Designing a minibinder for a bacterial rubrerythrin family protein

The target, a rubrerythrin family protein or one domain of it: MSEKTSENLHAAYEGESKAVVRLKVFAEKAEEEGYPEVARLFRAISESEAIHARNNLRLLDVVKDTETNLSESFARETKVAAVGYGSFIPVAESEGNGKAVTMFTWARDVEEVHAGLYEKALEHLLAEELPTYYICGVCGYVSDGSLPDRCPVCGAPADRFFTQE

The starting binder: MFTEEELDAIEDQFDDVYEQFENGEITAFEAWKAMDAIEKENAHTDETRAQIAELYVDAFDAVSGDDLDFF

Backbone model:
């Protein structure tokens, strides 16, 4: 019987996770405006919120073994592509919001790519020599093993990609 | 648009996959993969995808034992 506390942990995890991203974007804006010390503050607090989010997530007992976490990650990405972003696209079209149509379409396609990467990892669970992952900074596409000349989802050039260790 | 008979047949396909999972014949991963394939093989328009969206979500969430967070 921790139903209300469980709901509060979920709400806190969601709110803290949103703050992490929002503060990183605020830091980028502060850099652009010539306030690097404020940018540094925003990044520091973003890291603090990430710690809060992690602690809430662990109390929800949803961190499982790696095989299960991969399988559930596949399911989440697959579901969000099919009935999440996939359902947002026709609504944005009917509202005439072409930029949202583009962004939701990119996200749907990227989430399908993410699901495929999780599937590949599950099929080769003991692969200790996984490839380098190159992430498109424009749409979130992830290439495994090679830096493409252009992002196959959004067309961004290679210099927009970054790696993650 | 799907007819009622087509929707019933699609629901039966989701149910069959869930039964295989519940009986221990396939893993959760295999079930989710098969359920997604059912959607991809049957629904090719925004309209038909919308018609089975609830069946799809219900099938996915049944395998996890509760809802999967959307994002």
């Amino acid at each position: 019987m921790s139903e209300k506390t469980s709901e509060n942990l979920h709400a806190a995890y969601e709110g803290e996770s949103k703050a992490v991203v929002r503060l990183k974007v605020f830091a980028e804006k502060a850099e652009e405006e010539g306030y690097p010390e404020v940018a540094r503050l925003f990044r520091a607090i973003s890291e603090s919120e990430a710690i809060h989010a992690r602690n809430n997530l662990r109390l929800l007992d949803v961190v499982k073994d790696t095989e299960t976490n991969l399988s559930e990650s596949f399911a989440r990405e697959t579901k969000v592509a099919a009935v999440g972003y996939g359902s947002f696209i026709p609504v944005a079209e009917s509202e005439g919001n072409g930029k949202a149509v583009t962004m939701f379409t990119w996200a749907r396609d990227v989430e399908e790519v993410h699901a495929g990467l999780y599937e590949k990892a599950l099929e080769h669970l003991l692969a200790e020599e996984l490839p380098t992952y190159y992430i498109c900074g424009v749409c979130g596409y992830v290439s495994d093993g090679s830096l493409p000349d252009r992002c196959p989802v959004c067309g961004a050039p290679a210099d927009r990609f970054f790696t993650q260790e | 648009m799907f007819t009622e008979e087509e929707l019933d047949a699609i629901e039966d396909q989701f149910d069959d996959v869930y039964e295989q999972f519940e009986n221990g014949e396939i893993t959760a991963f295999e079930a989710w993969k098969a359920m997604d394939a059912i959607e991809k093989e049957n629904a090719h328009t925004d309209e038909t995808r919308a018609q089975i969206a609830e069946l799809y979500v219900d099938a996915f969430d049944a395998v996890s034992g509760d809802d999967l967070d959307f994002f």

The site is a helical surface of the target. The binder's second helix lays F29 and W32 against target F74, its third helix sets Y56 and F60 beside target K79, and its tail loop covers target R76, V80 and Y85. All structures and binding effects here, however plausible, are computed rather than measured. Each variant is compared with the baseline, the best design so far.

1. What do D36W, Y56F and F70L do together? Binder D36 touches target T78, Y56 lies on target K79, A82 and V83, and F70 covers target K79, V80, V83 and G84. The result is a predicted loss. W36 spreads over target F74, T78, E112 and A115, but F56 keeps only target A82 and L70 only target K79 and V80. Thinner coverage around target V83 may outweigh the tryptophan's added surface.

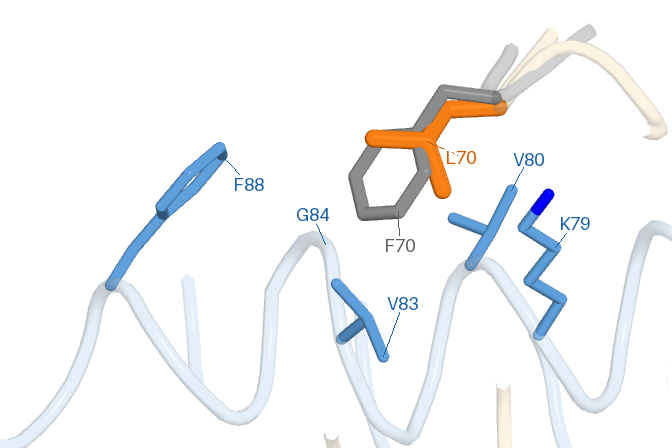
F70L, with the old side chain gray, the new one orange, and target K79, V80, V83, G84 and F88 blue. Only one of the repeated predictions is pictured each time, with dashes for its possible hydrogen bonds; only those that persist from model to model count as bonds in the text.

2. What if D36W comes with K40F and F70Y? Binder D36 meets target T78, K40 grazes target A82 and E112, and F70 covers the patch around target V80. Predicted affinity falls sharply, and the binder cannot be placed reliably. A hydroxyl at 70 may suit that nonpolar patch poorly, or the added rings may crowd the helix.

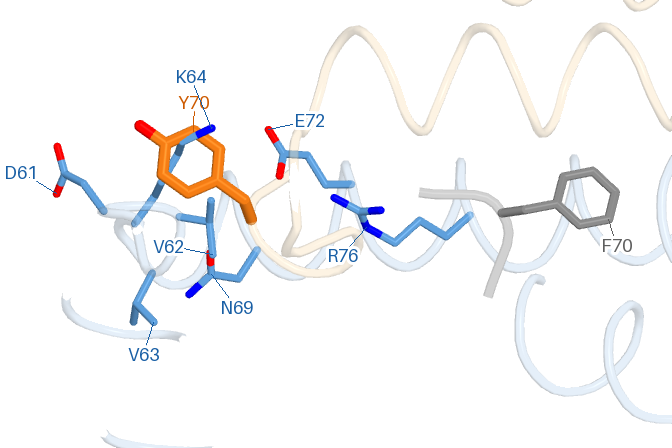
F70Y, laid onto the baseline's pose, with target residues including V62, E72 and R76.

3. How does the binder respond to F29L, Y56K and F60Y? Its F29 touches target F74, E119 and L122, Y56 lies by target K79, and F60 contacts target A75, T78 and K79. A large predicted loss follows, with no dependable model of the complex. Possibly a lysine at 56 repels target K79, while the other mutations disturb close nonpolar packing.

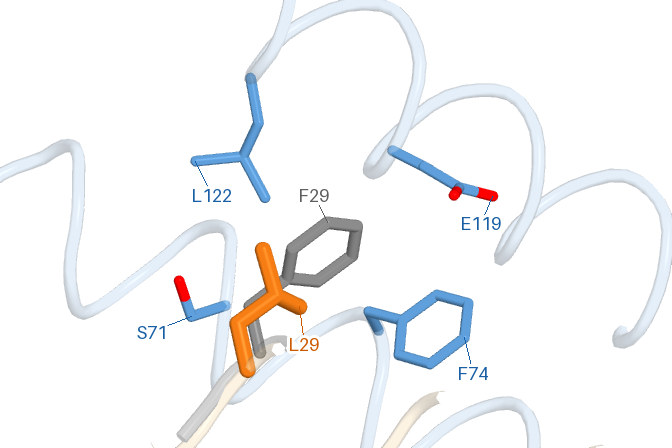
F29L with target S71, F74, E119 and L122.

4. What comes of F29Y, D46S and L68Y? Binder F29 sits against target F74 and L122, D46 touches target P90 near the like-charged E93, and L68 rests on target R76 while its backbone bonds to target K79. Predicted affinity drops steeply and the binding position becomes uncertain. Either tyrosine might be too bulky for its place, but no contacts are available to tell.

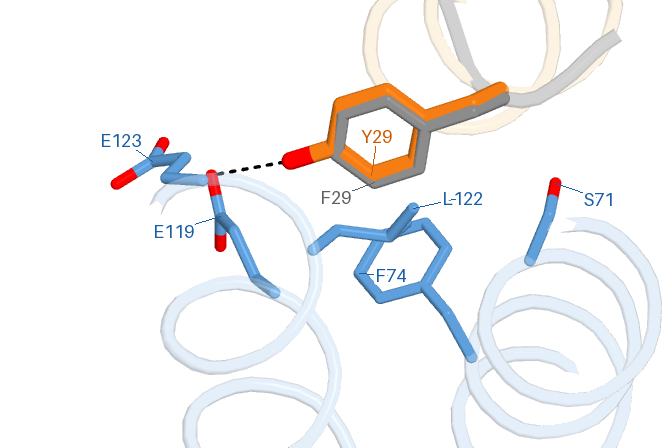
F29Y with target S71, F74, E119, L122 and E123.

5. What is the effect of W32S, L68R and F71L? Binder W32 spans target S71, E72, F74 and A75, L68 lies on target R76, and F71 meets target V80 and Y85. The predicted loss is large, leaving no trustworthy arrangement. Serine gives up a broad ring, leucine offers less surface than phenylalanine, and arginine brings positive charge near target R76 and K79; any of these could contribute.

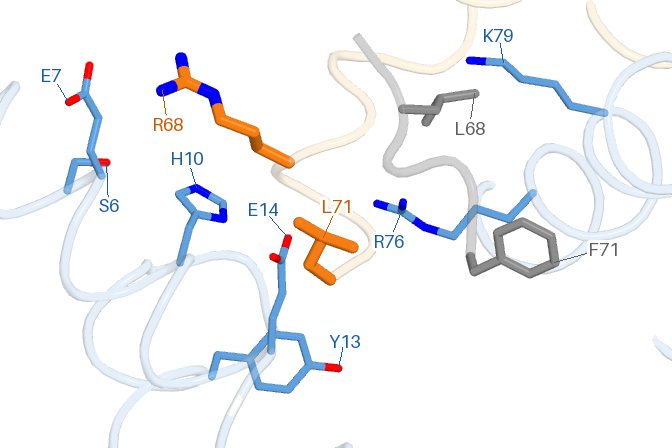
F71L and L68R, laid onto the baseline's pose, with target residues including H10, R76 and K79.

6. How do E39Y, L68I and F70L fare? Binder E39 has no lasting contact, L68 touches target R76, and F70 covers the patch around target V80. This variant brings a predicted gain and becomes the baseline. Y39 reaches target A82, I68 lies against both target R76 and K79, and L70 holds target K79, V80 and G84. Binder F71 also gains target G84, and Y56 bonds to the backbone of target T78. Wider coverage probably helps, though no mutation can be credited alone.

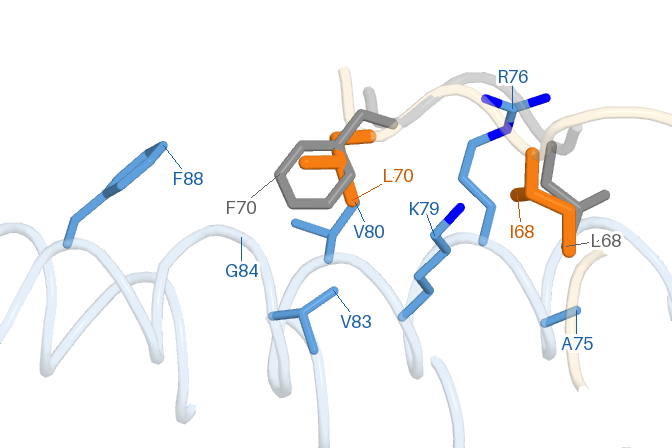
F70L and L68I with target residues including R76, K79, V80 and G84.

7. What happens with I68Y and F71M? Binder I68 contacts target R76 and K79, while F71 covers target V80, G84, Y85 and F88. Predicted affinity falls. Y68 moves to target H10 and V62, M71 only brushes target V80, and binder D69 loses its backbone bond to target R76. The tail appears to slip from its seat, perhaps because methionine cannot replace the flat ring or because tyrosine fits poorly at 68.

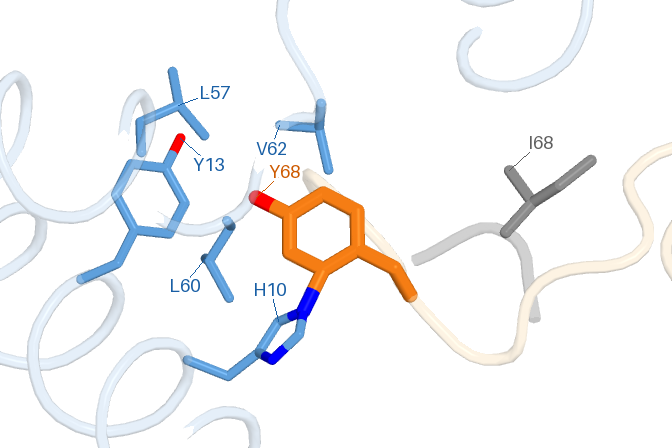
I68Y, with the old binder laid onto the new pose, and target H10, Y13, L57, L60 and V62.

8. Where do F29Y, K33I and F60G lead? Binder F29 and K33 both touch target F74, K33 forms salt bridges with target E119 and E123, and F60 lies on target A75, T78 and K79. They give a large predicted loss and no reliable placement. Isoleucine cannot pair with acids, and glycine removes a ring while tending to destabilize a helix, so there are likely causes besides F29Y.

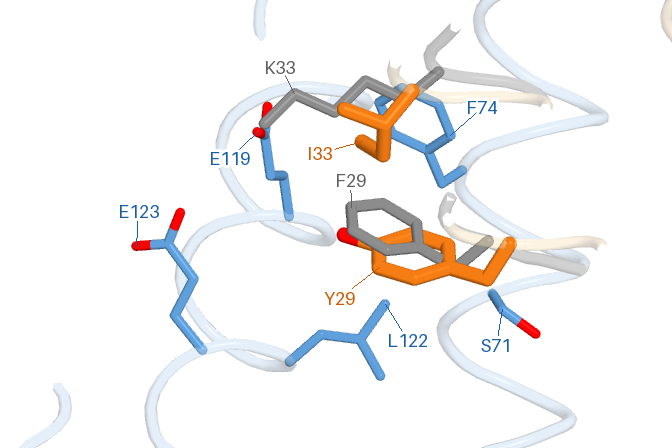
F29Y and K33I with target S71, F74, E119, L122 and E123.

9. What about Y39Q, Y56D and F60L? Binder Y39 touches target A82, Y56 bonds to target T78 and covers target K79, A82 and V83, and F60 sits on target A75, T78 and K79. Predicted affinity plunges, and the model settles on no clear complex. Removing these rings together probably strips the center of the interface, with aspartate an especially poor cover for nonpolar side chains.

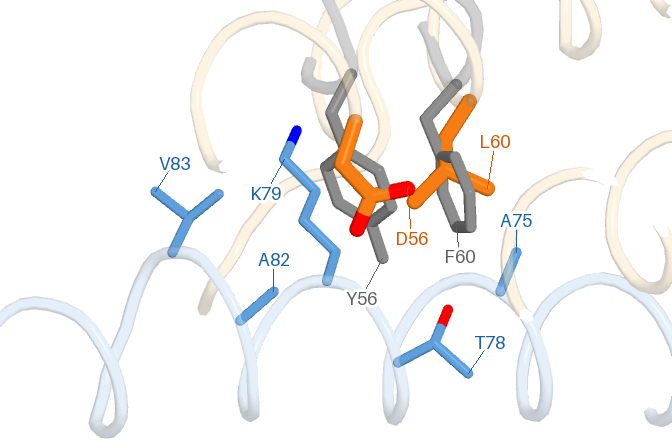
Y56D and F60L with target A75, T78, K79, A82 and V83.

10. How does pairing W32Y with A50Q turn out? Binder W32 spans target S71, E72, F74 and A75, and A50 has no regular partner. There is a predicted loss. Y32 keeps the same neighbors and adds a hydrogen bond to target E72, while Q50 finds no steady contact. The contacts do not explain the result, though the smaller ring may bury less surface.

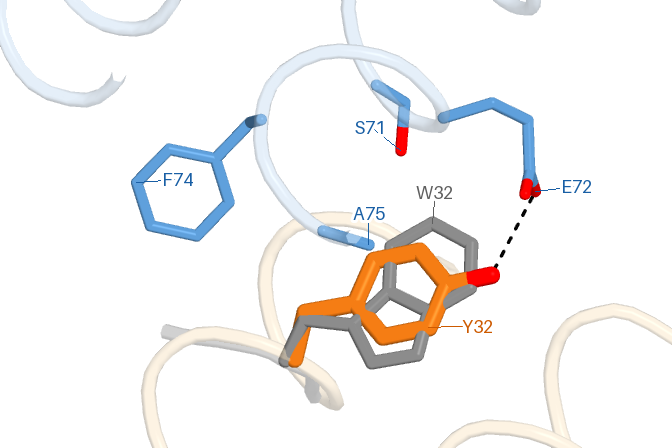
W32Y with target S71, E72, F74 and A75.

11. What follows from Y39T, K40I and D69N? Binder Y39 rests on target A82, K40 skims target E112, and D69 bonds through its backbone to target R76 near the like-charged E14. Predicted affinity declines. N69 keeps the bond without the repulsion and I40 remains marginal, but T39 loses target A82, and binder Y56 loses its bond to target T78. Threonine may simply be too short at 39.

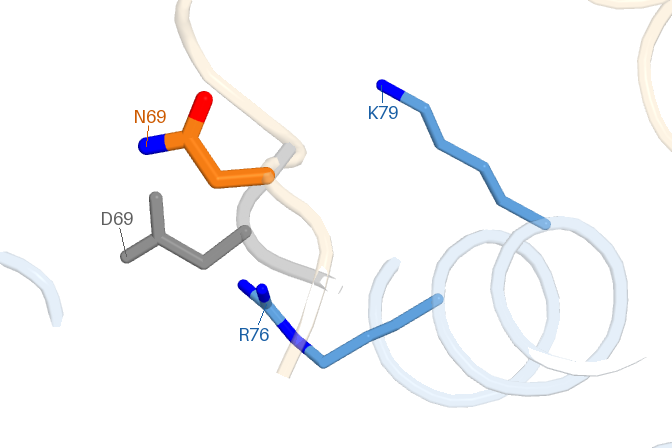
D69N with target R76 and K79.

12. What if W32Y is combined with Y56F? Binder W32 covers target S71 through A75, and Y56 bonds to target T78 and touches target K79, A82 and V83. The combination gives a predicted loss. Y32 retains only target F74 and A75, while F56 loses the bond and target K79. Both variants carrying W32Y fall behind, which suggests that tryptophan's breadth matters.

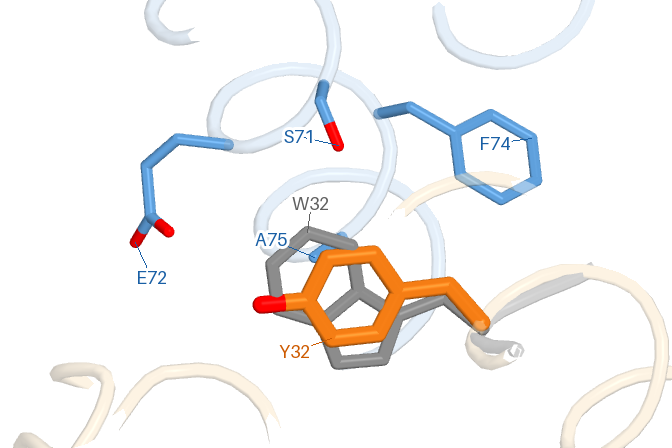
W32Y with target S71, E72, F74 and A75.

13. How do Y39V and K40N affect the binder? Its Y39 contacts target A82, and K40 just reaches target E112. Predicted affinity goes down. V39 hardly meets target A82, N40 stays peripheral, and binder F60 loses target T78. As with threonine, a short branched side chain at 39 seems unable to span the gap.

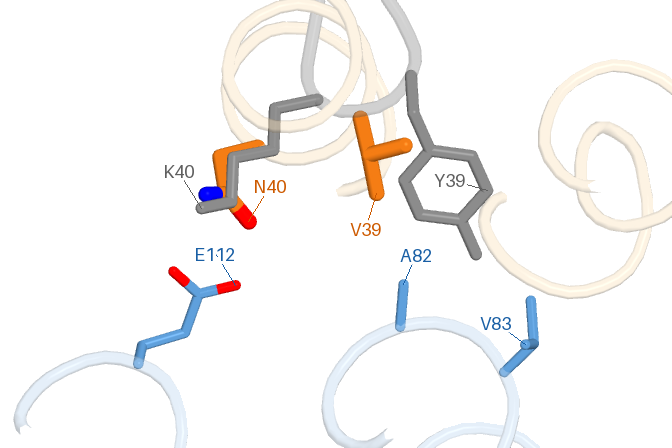
Y39V and K40N with target A82, V83 and E112.

14. What do D36W, V57E and D67R bring? Binder D36 touches target T78, V57 meets target K79 and V83, and D67 has no steady partner. Predicted affinity rises, and all three mutations enter the baseline. W36 covers target F74, T78 and E112, E57 keeps target V83, and R67 forms a salt bridge with target E72. Binder D46 also pairs with target R108. Added surface and matched charges are plausible causes, but D36W's presence in variants 1 and 2 shows that its companions matter.

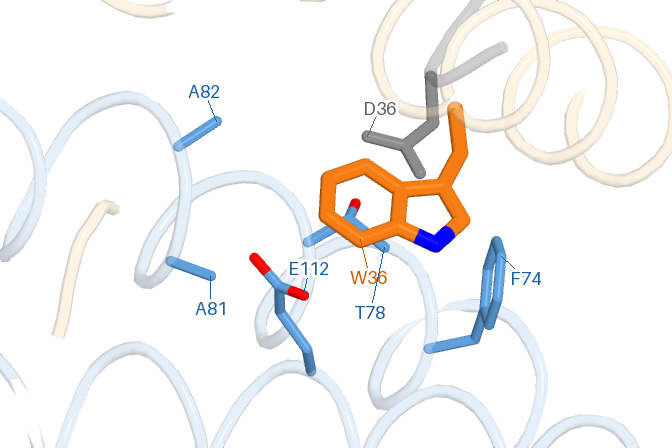
D36W with target F74, T78, A81, A82 and E112.

15. What is the result of Y56T and D61Q? Binder Y56 bonds to target T78 and covers target A82 and V83, while D61 forms a salt bridge with target K79. The model gives a large predicted loss. T56 scarcely reaches target A82, Q61 has no lasting contact, and binder W32 shifts from target S71 and E72 toward T78 and K79. Losing both ring and charge pair seems to let the binder slide.

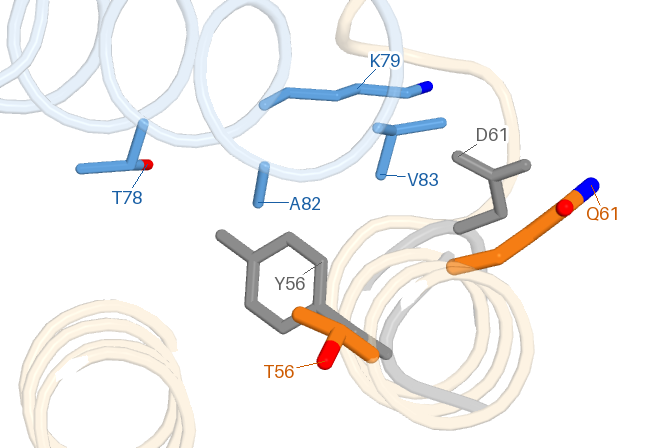
Y56T and D61Q with target T78, K79, A82 and V83.

16. How do D46E and Y56F perform? Binder D46 pairs with target R108 but lies near target E93, and Y56 bonds to target T78 and touches target A82 and V83. A predicted gain makes this the baseline. E46 keeps the salt bridge without the close like charge, and F56 rests on target T78 and A82, although binder K33 loses its salt bridge with target E119. Relief of repulsion may help. Y56F also appears in variants 1 and 12, so the hydroxyl looks dispensable here, without its removal being a proven benefit.

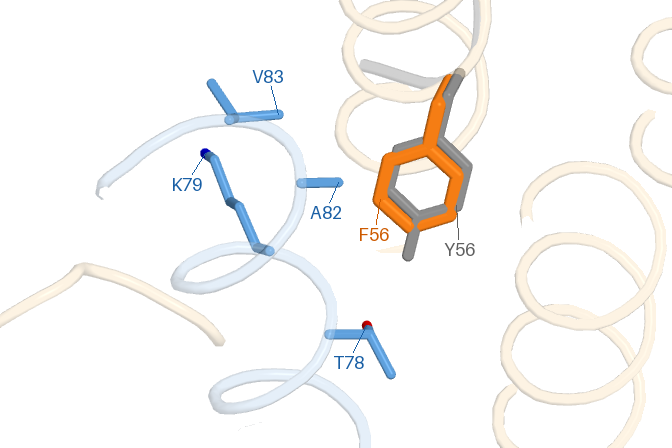
Y56F with target T78, K79, A82 and V83.

17. What changes with A28E and A50Q? Neither binder alanine has a steady contact with the target. Predicted affinity rises, and both mutations are kept. Q50 now lies against target P90, binder I68 regains a backbone bond to target K79, and E28 stays off the interface. Q50 makes no such contact in variant 10, so its reach may depend on the surrounding residues; an indirect effect of E28 is also possible.

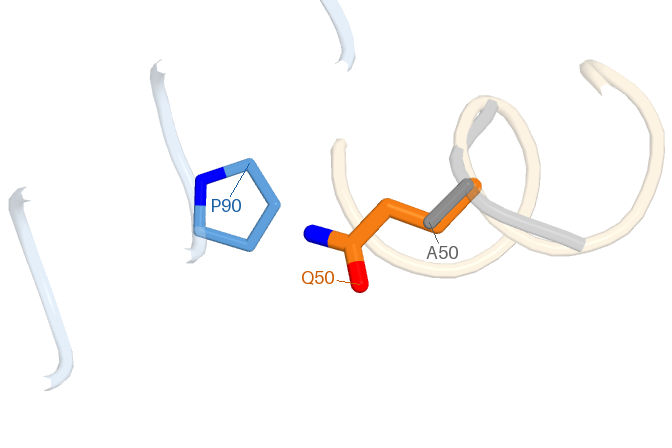
A50Q with target P90.

The best design is variant 17, with a confidently modelled interface and a large predicted gain over the start. It carries A28E, D36W, E39Y, D46E, A50Q, Y56F, V57E, D67R, L68I and F70L.

Its sequence: MFTEEELDAIEDQFDDVYEQFENGEITEFEAWKAMWAIYKENAHTEETRQQIAELFEDAFDAVSGDRIDLF

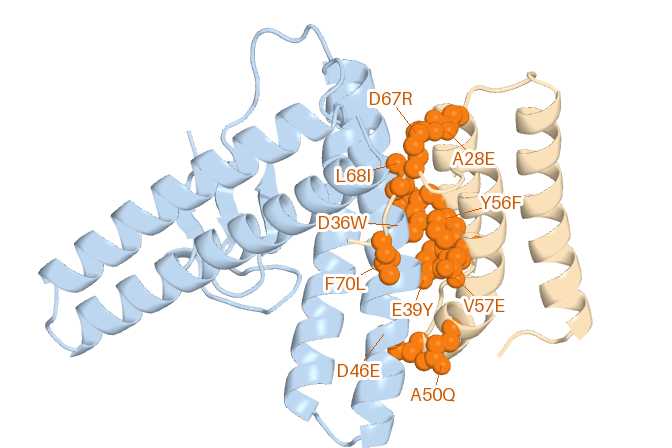
The whole final complex, with the target pale blue, the binder pale orange and side chains that differ from the start as orange spheres.

For this target, the predictions favor a broad aromatic face. Binder F29, W32 and W36 surround target F74, while Y39, a ring at 56 and F60 cover the stretch from target A75 to A82. In the tail, they favor aliphatic I68 and L70 beside target R76, K79 and V80, with F71 against target Y85 and F88. Complementary charges line the edges: binder E46 with target R108, D61 with target K79, R67 with target E72, and R49 with target E112.

The predictions argue against shrinking binder positions 32, 39 or 71, putting a small or charged residue at 56, replacing F29 or F60, and placing tyrosine or arginine at 68. Because every variant combines mutations, these preferences are inferences from combinations rather than verdicts on single residues.